Side-chain substitutions in a minibinder against an ESAT-6-like protein

The starting design is a 94-residue minibinder that lays two helices along the helical surface of its target, an ESAT-6-like protein.

Starting design: MSEVERLQKEFVEDLLKAMKRAQDLFMIAIRAARGDKELSKEIREKAKERIDKFSEYIEALIELLGLEDELEEELYSDLEEFYEDLKEEKEALQ

Target: MAKDLDVTYQDMRDAAKHVVKEKEKLQEKLDGLRKYIANLVESGYVTKSSSKAFDENFEEFTRGAKDTLDGLDGMGDYLTMAADKFEQIDEELAKSAKK

Structure prediction before any mutation:
Amino acid sequence: MAKDLDVTYQDMRDAAKHVVKEKEKLQEKLDGLRKYIANLVESGYVTKSSSKAFDENFEEFTRGAKDTLDGLDGMGDYLTMAADKFEQIDEELAKSAKK
Amino acid sequence: MSEVERLQKEFVEDLLKAMKRAQDLFMIAIRAARGDKELSKEIREKAKERIDKFSEYIEALIELLGLEDELEEELYSDLEEFYEDLKEEKEALQ
Repeated sequence: MAKDLDVTYQDMRDAAKHVVKEKEKLQEKLDGLRKYIANLVESGYVTKSSSKAFDENFEEFTRGAKDTLDGLDGMGDYLTMAADKFEQIDEELAKSAKK
Repeated sequence: MSEVERLQKEFVEDLLKAMKRAQDLFMIAIRAARGDKELSKEIREKAKERIDKFSEYIEALIELLGLEDELEEELYSDLEEFYEDLKEEKEALQ
């Protein structure tokens, strides 16, 4: 109870780290899926006509997935900034004026 | 159903989990900021903006893959819970 601000500030930093970790895990899964698709194309999964339509549909999925992952990066960046602002308030109470 | 479609669905399911975790982590940050009304308000507004955008991307992927019947209820349920949590935090600062 007497240390609520310190615990609270650390919780915010932990939240930022978790969001970044989630984005990294999802990026690895997307890269794995892209590699799987490349192997299907190379090993003769496709005829000429089915390969083109398949490639276009998967590229659309990939763009959407990348936009989604960029959103996670933005969330992580914002949570880091929020934690820094909270730390700045703490430092002003300890007479730090630099930030 | 191809293996590609299965893997794409699994990826979207993982995005839904990531959104739910991001929602929970934003709520941690909002609660941490309760002692500073301006920071708390800023985080609530940014959280809503970011989750709205993230969910729009997930919704677009659900529609692209034809997964509405399987995943759309989960998406909406998670969003409604998050919006209710934001509303409760806004009212708690009054």

Binder helix 1 runs from Val4, against target Tyr36 and Ile37, to Ala32, against target Thr8. Along the way, binder Phe11 and Phe26 meet hydrophobic patches, and binder Asp14 and Arg21 form salt bridges with target Lys29 and Glu22, respectively. Helix 2 runs back in the opposite direction, from target Phe86 past Tyr78, Met75 and Thr68 to Phe61.

All structures and effects described here come from computation, and none has been measured in the laboratory. Each step makes a substitution in the binder and compares the result with the current lead, the best design up to that point.

Step 1. p.Glu42Phe replaces a helix 2 glutamate that forms a salt bridge with target Lys85. Predicted binding is weaker, and the starting design remains the lead. The phenylalanine lies against target Tyr78, and the binder shifts on the target. The aromatic contact apparently does not make up for the lost charge pair and the altered fit.

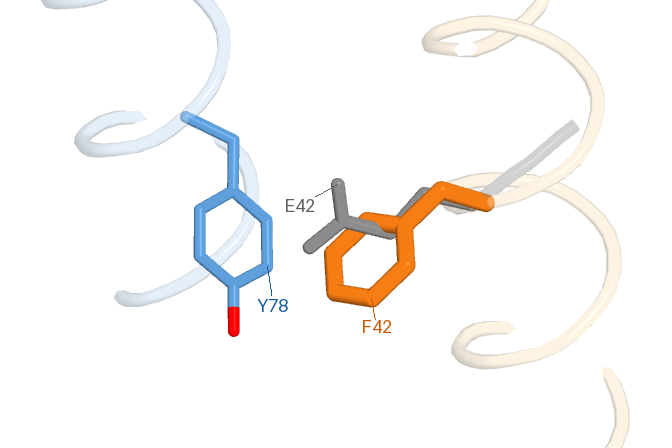
p.Glu42Phe beside target Tyr78, with the old binder overlaid on the new pose, the old side chain in gray, the new one in orange and the target residue in blue. In every panel, a dashed line is a polar contact in that particular model; the text follows the consensus of the predictions, so the two can differ.

Step 2. p.Lys46Trp changes a helix 2 lysine that rests against target Tyr78. The variant is a far poorer predicted binder and is dropped. It cannot be placed reliably on the target, so its contacts are unknown. A rigid indole may be too bulky for a space that accommodates a flexible lysine.

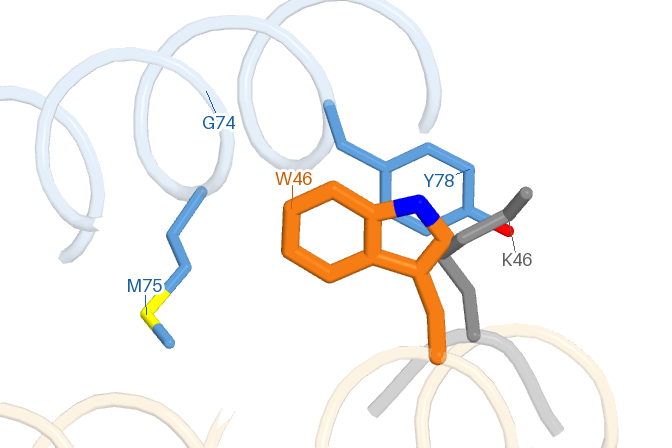
p.Lys46Trp with target Gly74, Met75 and Tyr78.

Step 3. p.Ala22Gly removes a helix 1 methyl group that only grazes target Met75. Computed binding goes down, and alanine stays. Glycine remains at the fringe of Met75, while binder Leu39 loses contact with target Lys85. With so little local change, the cost may come from glycine's tendency to loosen a helix.

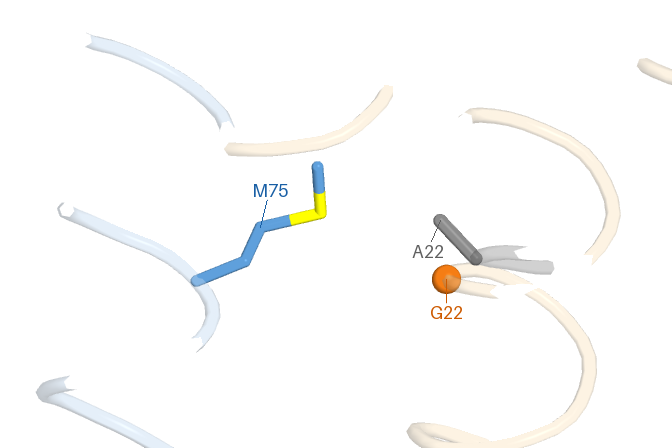
p.Ala22Gly next to target Met75.

Step 4. p.Phe26Pro replaces the helix 1 ring that sits among target Met75, Tyr78 and Leu79. The variant scores below the current lead and is set aside. Proline reaches only Met75, and binder Phe54 loses its own contact with that residue. The smaller hydrophobic surface probably matters, as may proline's disruption of helical hydrogen bonding.

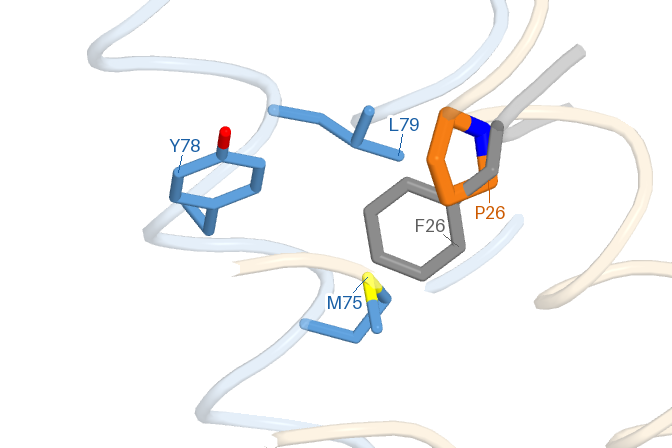
p.Phe26Pro with target Met75, Tyr78 and Leu79.

Step 5. p.Arg50Met exchanges a helix 2 arginine lying over target Gly74 and Met75. Predicted binding is stronger, and the variant becomes the current lead. Methionine keeps those contacts and also reaches target Tyr78. The arginine had no salt bridge to the target, so a long, uncharged side chain plausibly suits this largely nonpolar patch better.

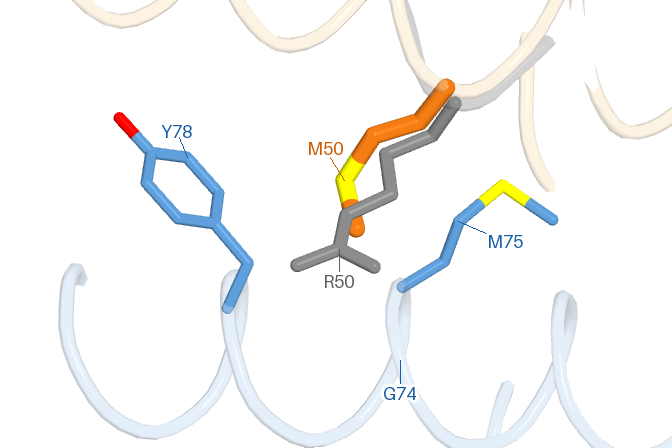
p.Arg50Met alongside target Gly74, Met75 and Tyr78.

Step 6. p.Leu15Lys alters a helix 1 leucine that touches target Leu26 and Thr68 in the current lead. The substitution is expected to hurt greatly and is not kept. No dependable bound arrangement emerges. A likely cause is the cost of bringing a charged amine into a mostly hydrophobic part of the interface.

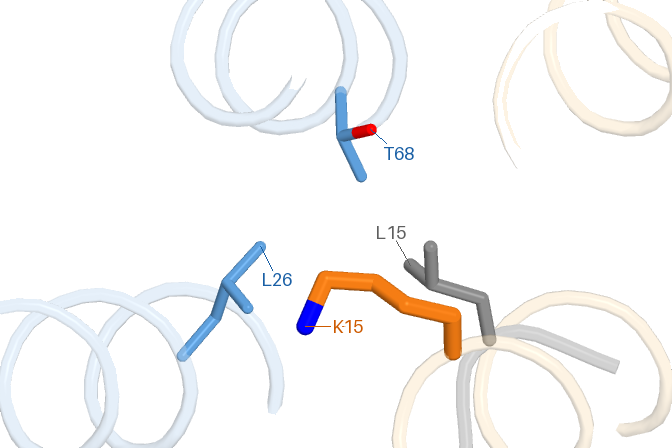
p.Leu15Lys with target Leu26 and Thr68.

Step 7. p.Leu61Lys replaces the helix 2 leucine that covers target Phe61 and Gly64. Computed binding goes down sharply, so leucine is retained. Lysine meets the same target residues, which points to the character of the side chain as the cause. An aromatic ring and the exposed backbone at a glycine probably suit leucine's branched, nonpolar end better than a long chain with a charged tip.

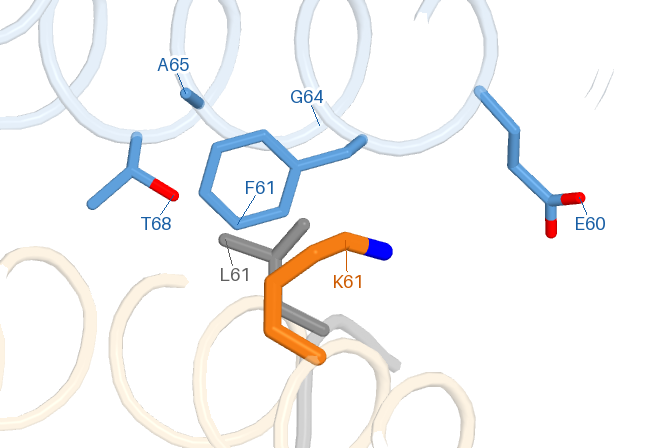
p.Leu61Lys near target Glu60, Phe61, Gly64, Ala65 and Thr68.

Step 8. p.Ile28Thr changes a helix 1 isoleucine in marginal contact with target Met12. The variant is a better predicted binder and takes over as lead, carrying Met50 with it. Threonine likewise only brushes Met12, while binder Leu25 gains contact with target Leu79. A smaller, more polar residue at this edge may let the helix settle differently, although its own contacts do not explain the gain.

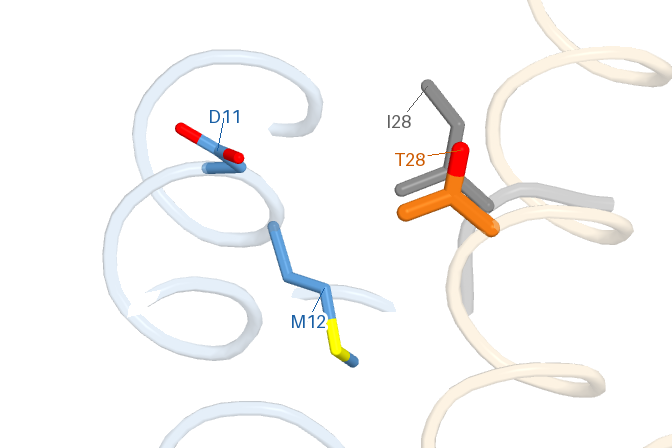
p.Ile28Thr beside target Asp11 and Met12.

Step 9. p.Gln8Tyr puts an aromatic ring in place of a helix 1 glutamine that leans on target Phe61. Predicted binding is weaker, and glutamine stays. Tyrosine touches target Leu33, Ile37, Phe58 and Phe61. Elsewhere, binder Phe11 gains target Lys29, and target Met75 gains binder Ile51 but loses binder Ala22. The wider contacts do not account for the decline, though the ring may crowd the site.

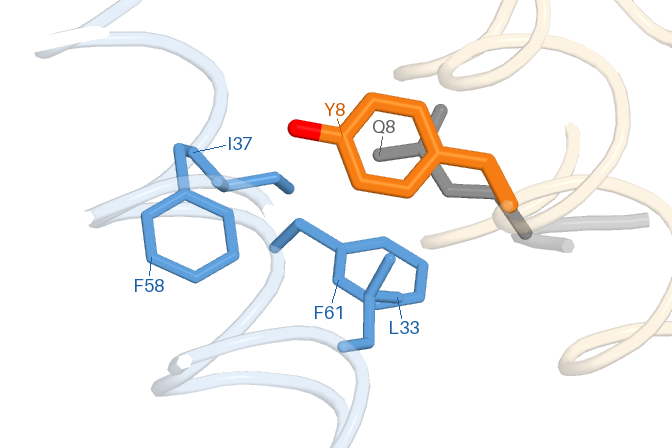
p.Gln8Tyr among target Leu33, Ile37, Phe58 and Phe61.

Step 10. p.Met50Val shortens the helix 2 side chain that spans target Gly74, Met75 and Tyr78. The variant scores far below the current lead and is discarded. Valine touches only Met75, and binder Arg21 loses its salt bridge with target Glu22, although binder Leu64 picks up target Asn57. Taken with step 5, this suggests that position 50 needs reach as well as nonpolar character.

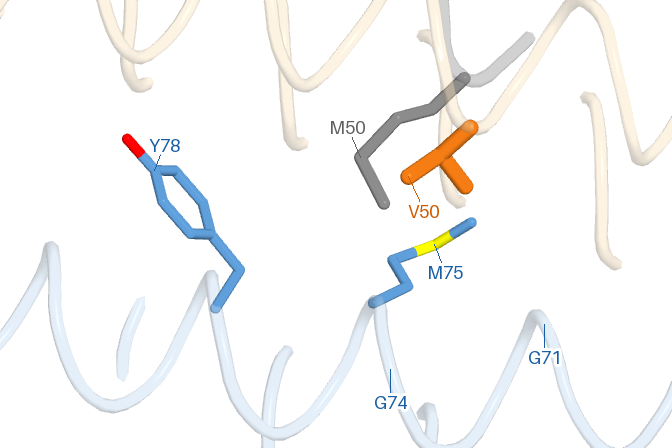
p.Met50Val with target Gly71, Gly74, Met75 and Tyr78.

Step 11. p.Ala18Arg enlarges a helix 1 alanine that faces target Leu72. The result is a poorer predicted binder, and the lead is unchanged. Arginine keeps the Leu72 contact and forms a salt bridge with target Glu22, but binder Arg21 loses its bridge to that same glutamate. The new charge pair seems merely to displace an existing one, while placing like charges a helical turn apart.

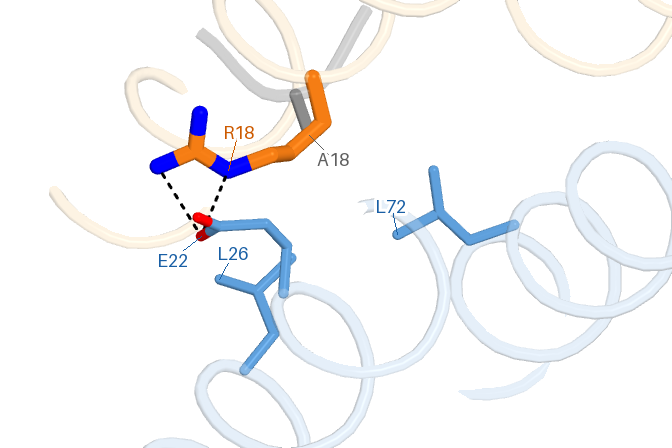
p.Ala18Arg near target Glu22, Leu26 and Leu72.

Step 12. p.Leu61Tyr swaps the leucine over target Phe61 and Gly64 for a phenolic ring. Predicted binding is much weaker, and the substitution is dropped. Tyrosine lies against target Phe61, Gly64 and Ala65 and makes hydrogen bonds to their backbone. Such bonds may add little on a helix whose backbone is already paired, and the larger ring probably fits this shallow surface less well than leucine.

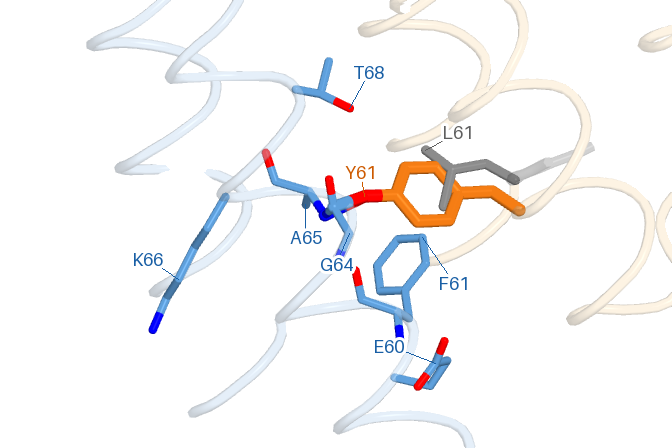
p.Leu61Tyr with target Glu60, Phe61, Gly64, Ala65, Lys66 and Thr68.

Step 13. p.Leu65Phe changes a helix 2 leucine that also contacts target Phe61. Computed binding goes down steeply, and leucine stays. The modelled complex is too uncertain for new contacts to be assigned. Because several binder side chains already surround target Phe61, there may be no room for another rigid ring.

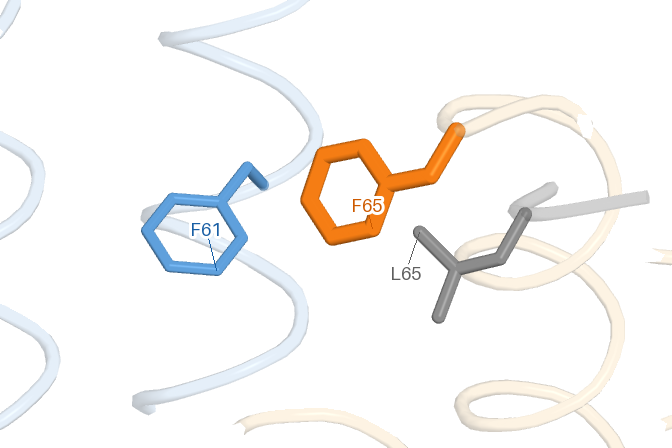
p.Leu65Phe with target Phe61.

Step 14. p.Leu61Val places a shorter hydrophobic residue where leucine meets target Phe61 and Gly64. The variant is a much poorer predicted binder and is not carried forward. Valine retains these partners, while target Met75 gains binder Ile51 and loses binder Ala22. Nonpolar character alone appears insufficient: valine probably fills the space less fully, and its branching near the backbone is less favorable in a helix.

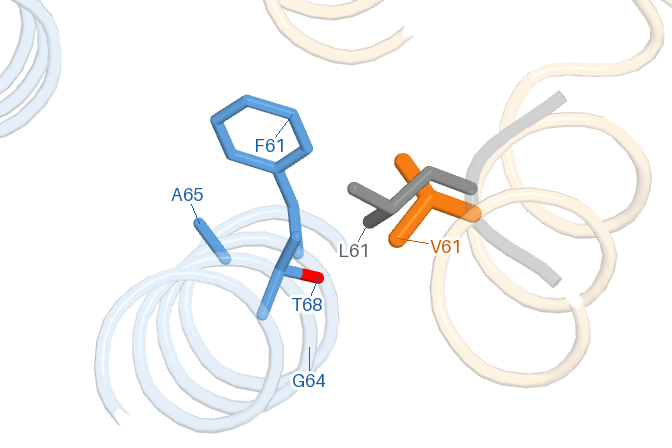
p.Leu61Val alongside target Phe61, Gly64, Ala65 and Thr68.

Step 15. p.Glu42Phe is now made in the lead carrying Thr28 and Met50, where the glutamate only skims target Tyr78 and Lys85. It is expected to hurt substantially, and glutamate is kept. The phenylalanine finds no consistent partner on the target. An exposed hydrophobic ring and the loss of negative charge near Lys85 may contribute, but the contacts do not explain so large an effect.

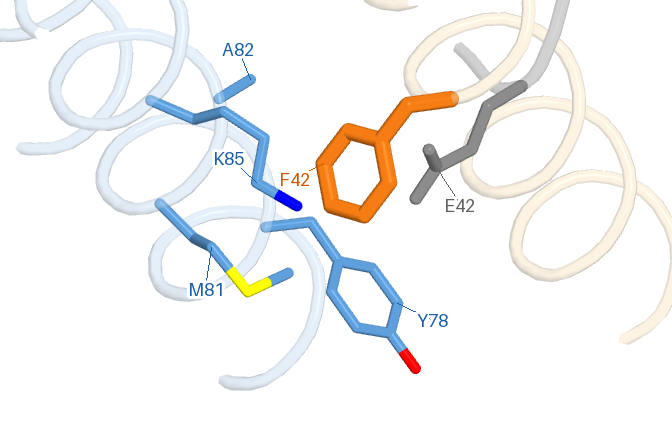
p.Glu42Phe with target Tyr78, Met81, Ala82 and Lys85.

Step 16. p.Phe54Thr removes a helix 2 ring that lies across target Thr68, Leu72 and Met75. Predicted binding is essentially unchanged, and the lead keeps phenylalanine. Threonine holds Thr68 and Met75 but not Leu72. Binder Met19 and Ile51 now reach target Met75 as binder Ala22 leaves it, and binder Ile58 reaches target Thr68. These neighbors may compensate for the missing ring.

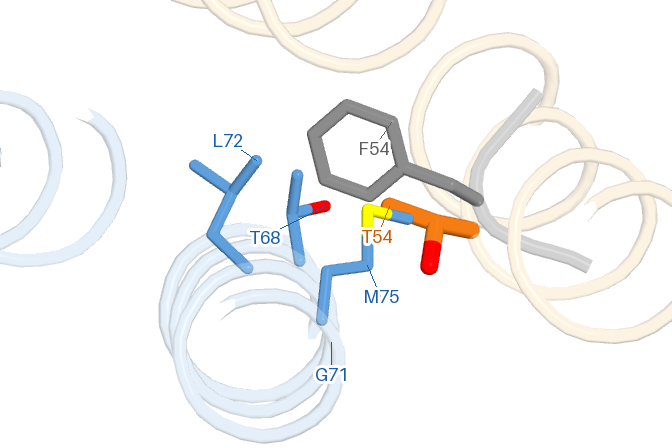
p.Phe54Thr near target Thr68, Gly71, Leu72 and Met75.

Step 17. p.Gln8Gly removes the helix 1 side chain that rests on target Phe61. The variant scores far below the current lead, which stands. Glycine makes only faint contact with target Leu33, while binder Leu61 adds target Ala65. Lost packing and a more flexible helix are both plausible causes. Together with step 9, the result suggests a preference for a medium-sized residue here.

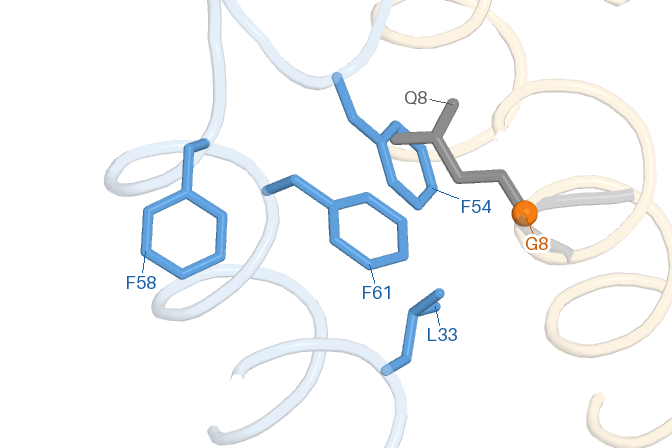
p.Gln8Gly with target Leu33, Phe54, Phe58 and Phe61.

Step 18. p.Leu61Asn exchanges the leucine on target Phe61 and Gly64 for an amide of similar shape. Computed binding goes down by a wide margin, and leucine remains. Asparagine touches Phe61 but not Gly64, and binder Ala22 loses target Met75. Since lysine, tyrosine and valine also fare badly, the site appears to need leucine's size and hydrophobicity together.

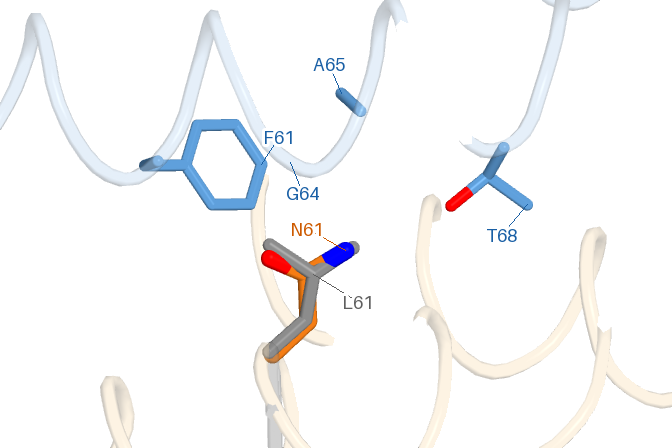
p.Leu61Asn beside target Phe61, Gly64, Ala65 and Thr68.

Step 19. p.Leu25Ala trims a helix 1 leucine that contacts target Ala15 and Leu79. Predicted binding is stronger, and the variant becomes the current lead. Alanine keeps Ala15 and gives up Leu79. Along the same helix, binder Ala18 gains target Glu22, binder Thr28 gains target Asp11, and binder Ala32 gains target Met12. A small, helix-favoring residue may allow this whole stretch to lie closer to the target.

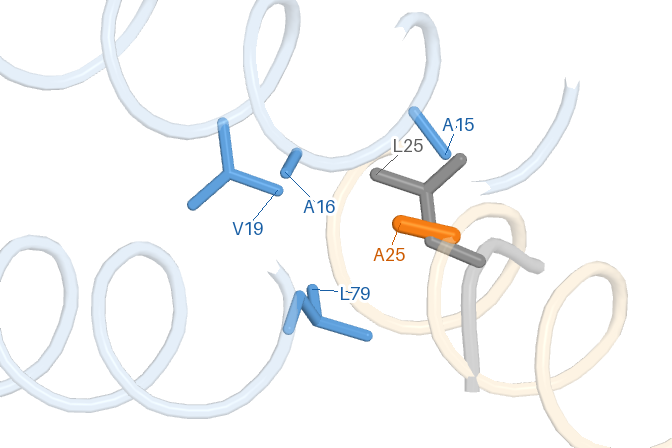
p.Leu25Ala with target Ala15, Ala16, Val19 and Leu79.

The best design overall is p.Leu25Ala + p.Ile28Thr + p.Arg50Met. Its predicted binding is much stronger than that of the starting design, and its interface is modelled with confidence.

Final design: MSEVERLQKEFVEDLLKAMKRAQDAFMTAIRAARGDKELSKEIREKAKEMIDKFSEYIEALIELLGLEDELEEELYSDLEEFYEDLKEEKEALQ

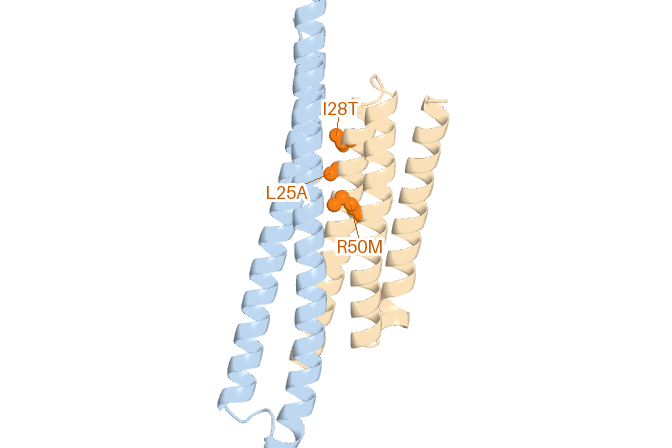
The final complex, with the target in pale blue, the binder in pale orange and the side chains that differ from the starting design as orange spheres.

Against this target, the predictions favor a hydrophobic face whose side chains are closely matched in size to their sites. Around target Phe61, they favor leucine at binder positions 61 and 65 and a medium-sized residue such as glutamine at 8. Binder Leu15 is preferred against target Leu26 and Thr68. The patch around target Met75 and Tyr78 suits the ring of binder Phe26, a long nonpolar residue such as methionine at 50 and a flexible lysine at 46. Binder Phe54 can give way to threonine with little predicted effect, while binder Phe11 packs broadly but is untested.

Where helix 1 passes target Glu22, Ala15 and Met12, the predictions favor small residues: alanine at binder positions 18, 22 and 25, and threonine at 28. Binder Asp14, Arg21 and Glu42 flank the hydrophobic face with salt bridges to target Lys29, Glu22 and Lys85, respectively, although only Glu42 is tested directly.

The predictions disfavor lysine at binder positions 15 and 61, asparagine at 61, valine at 50 or 61, glycine or proline in the contacting helix 1, and an extra arginine competing for target Glu22. They also disfavor new aromatic rings at positions 8, 42, 46, 61 and 65. Added contacts alone are a poor guide here, since a larger side chain can touch more of the target and still weaken predicted binding, while a smaller one may let its neighbors fit better.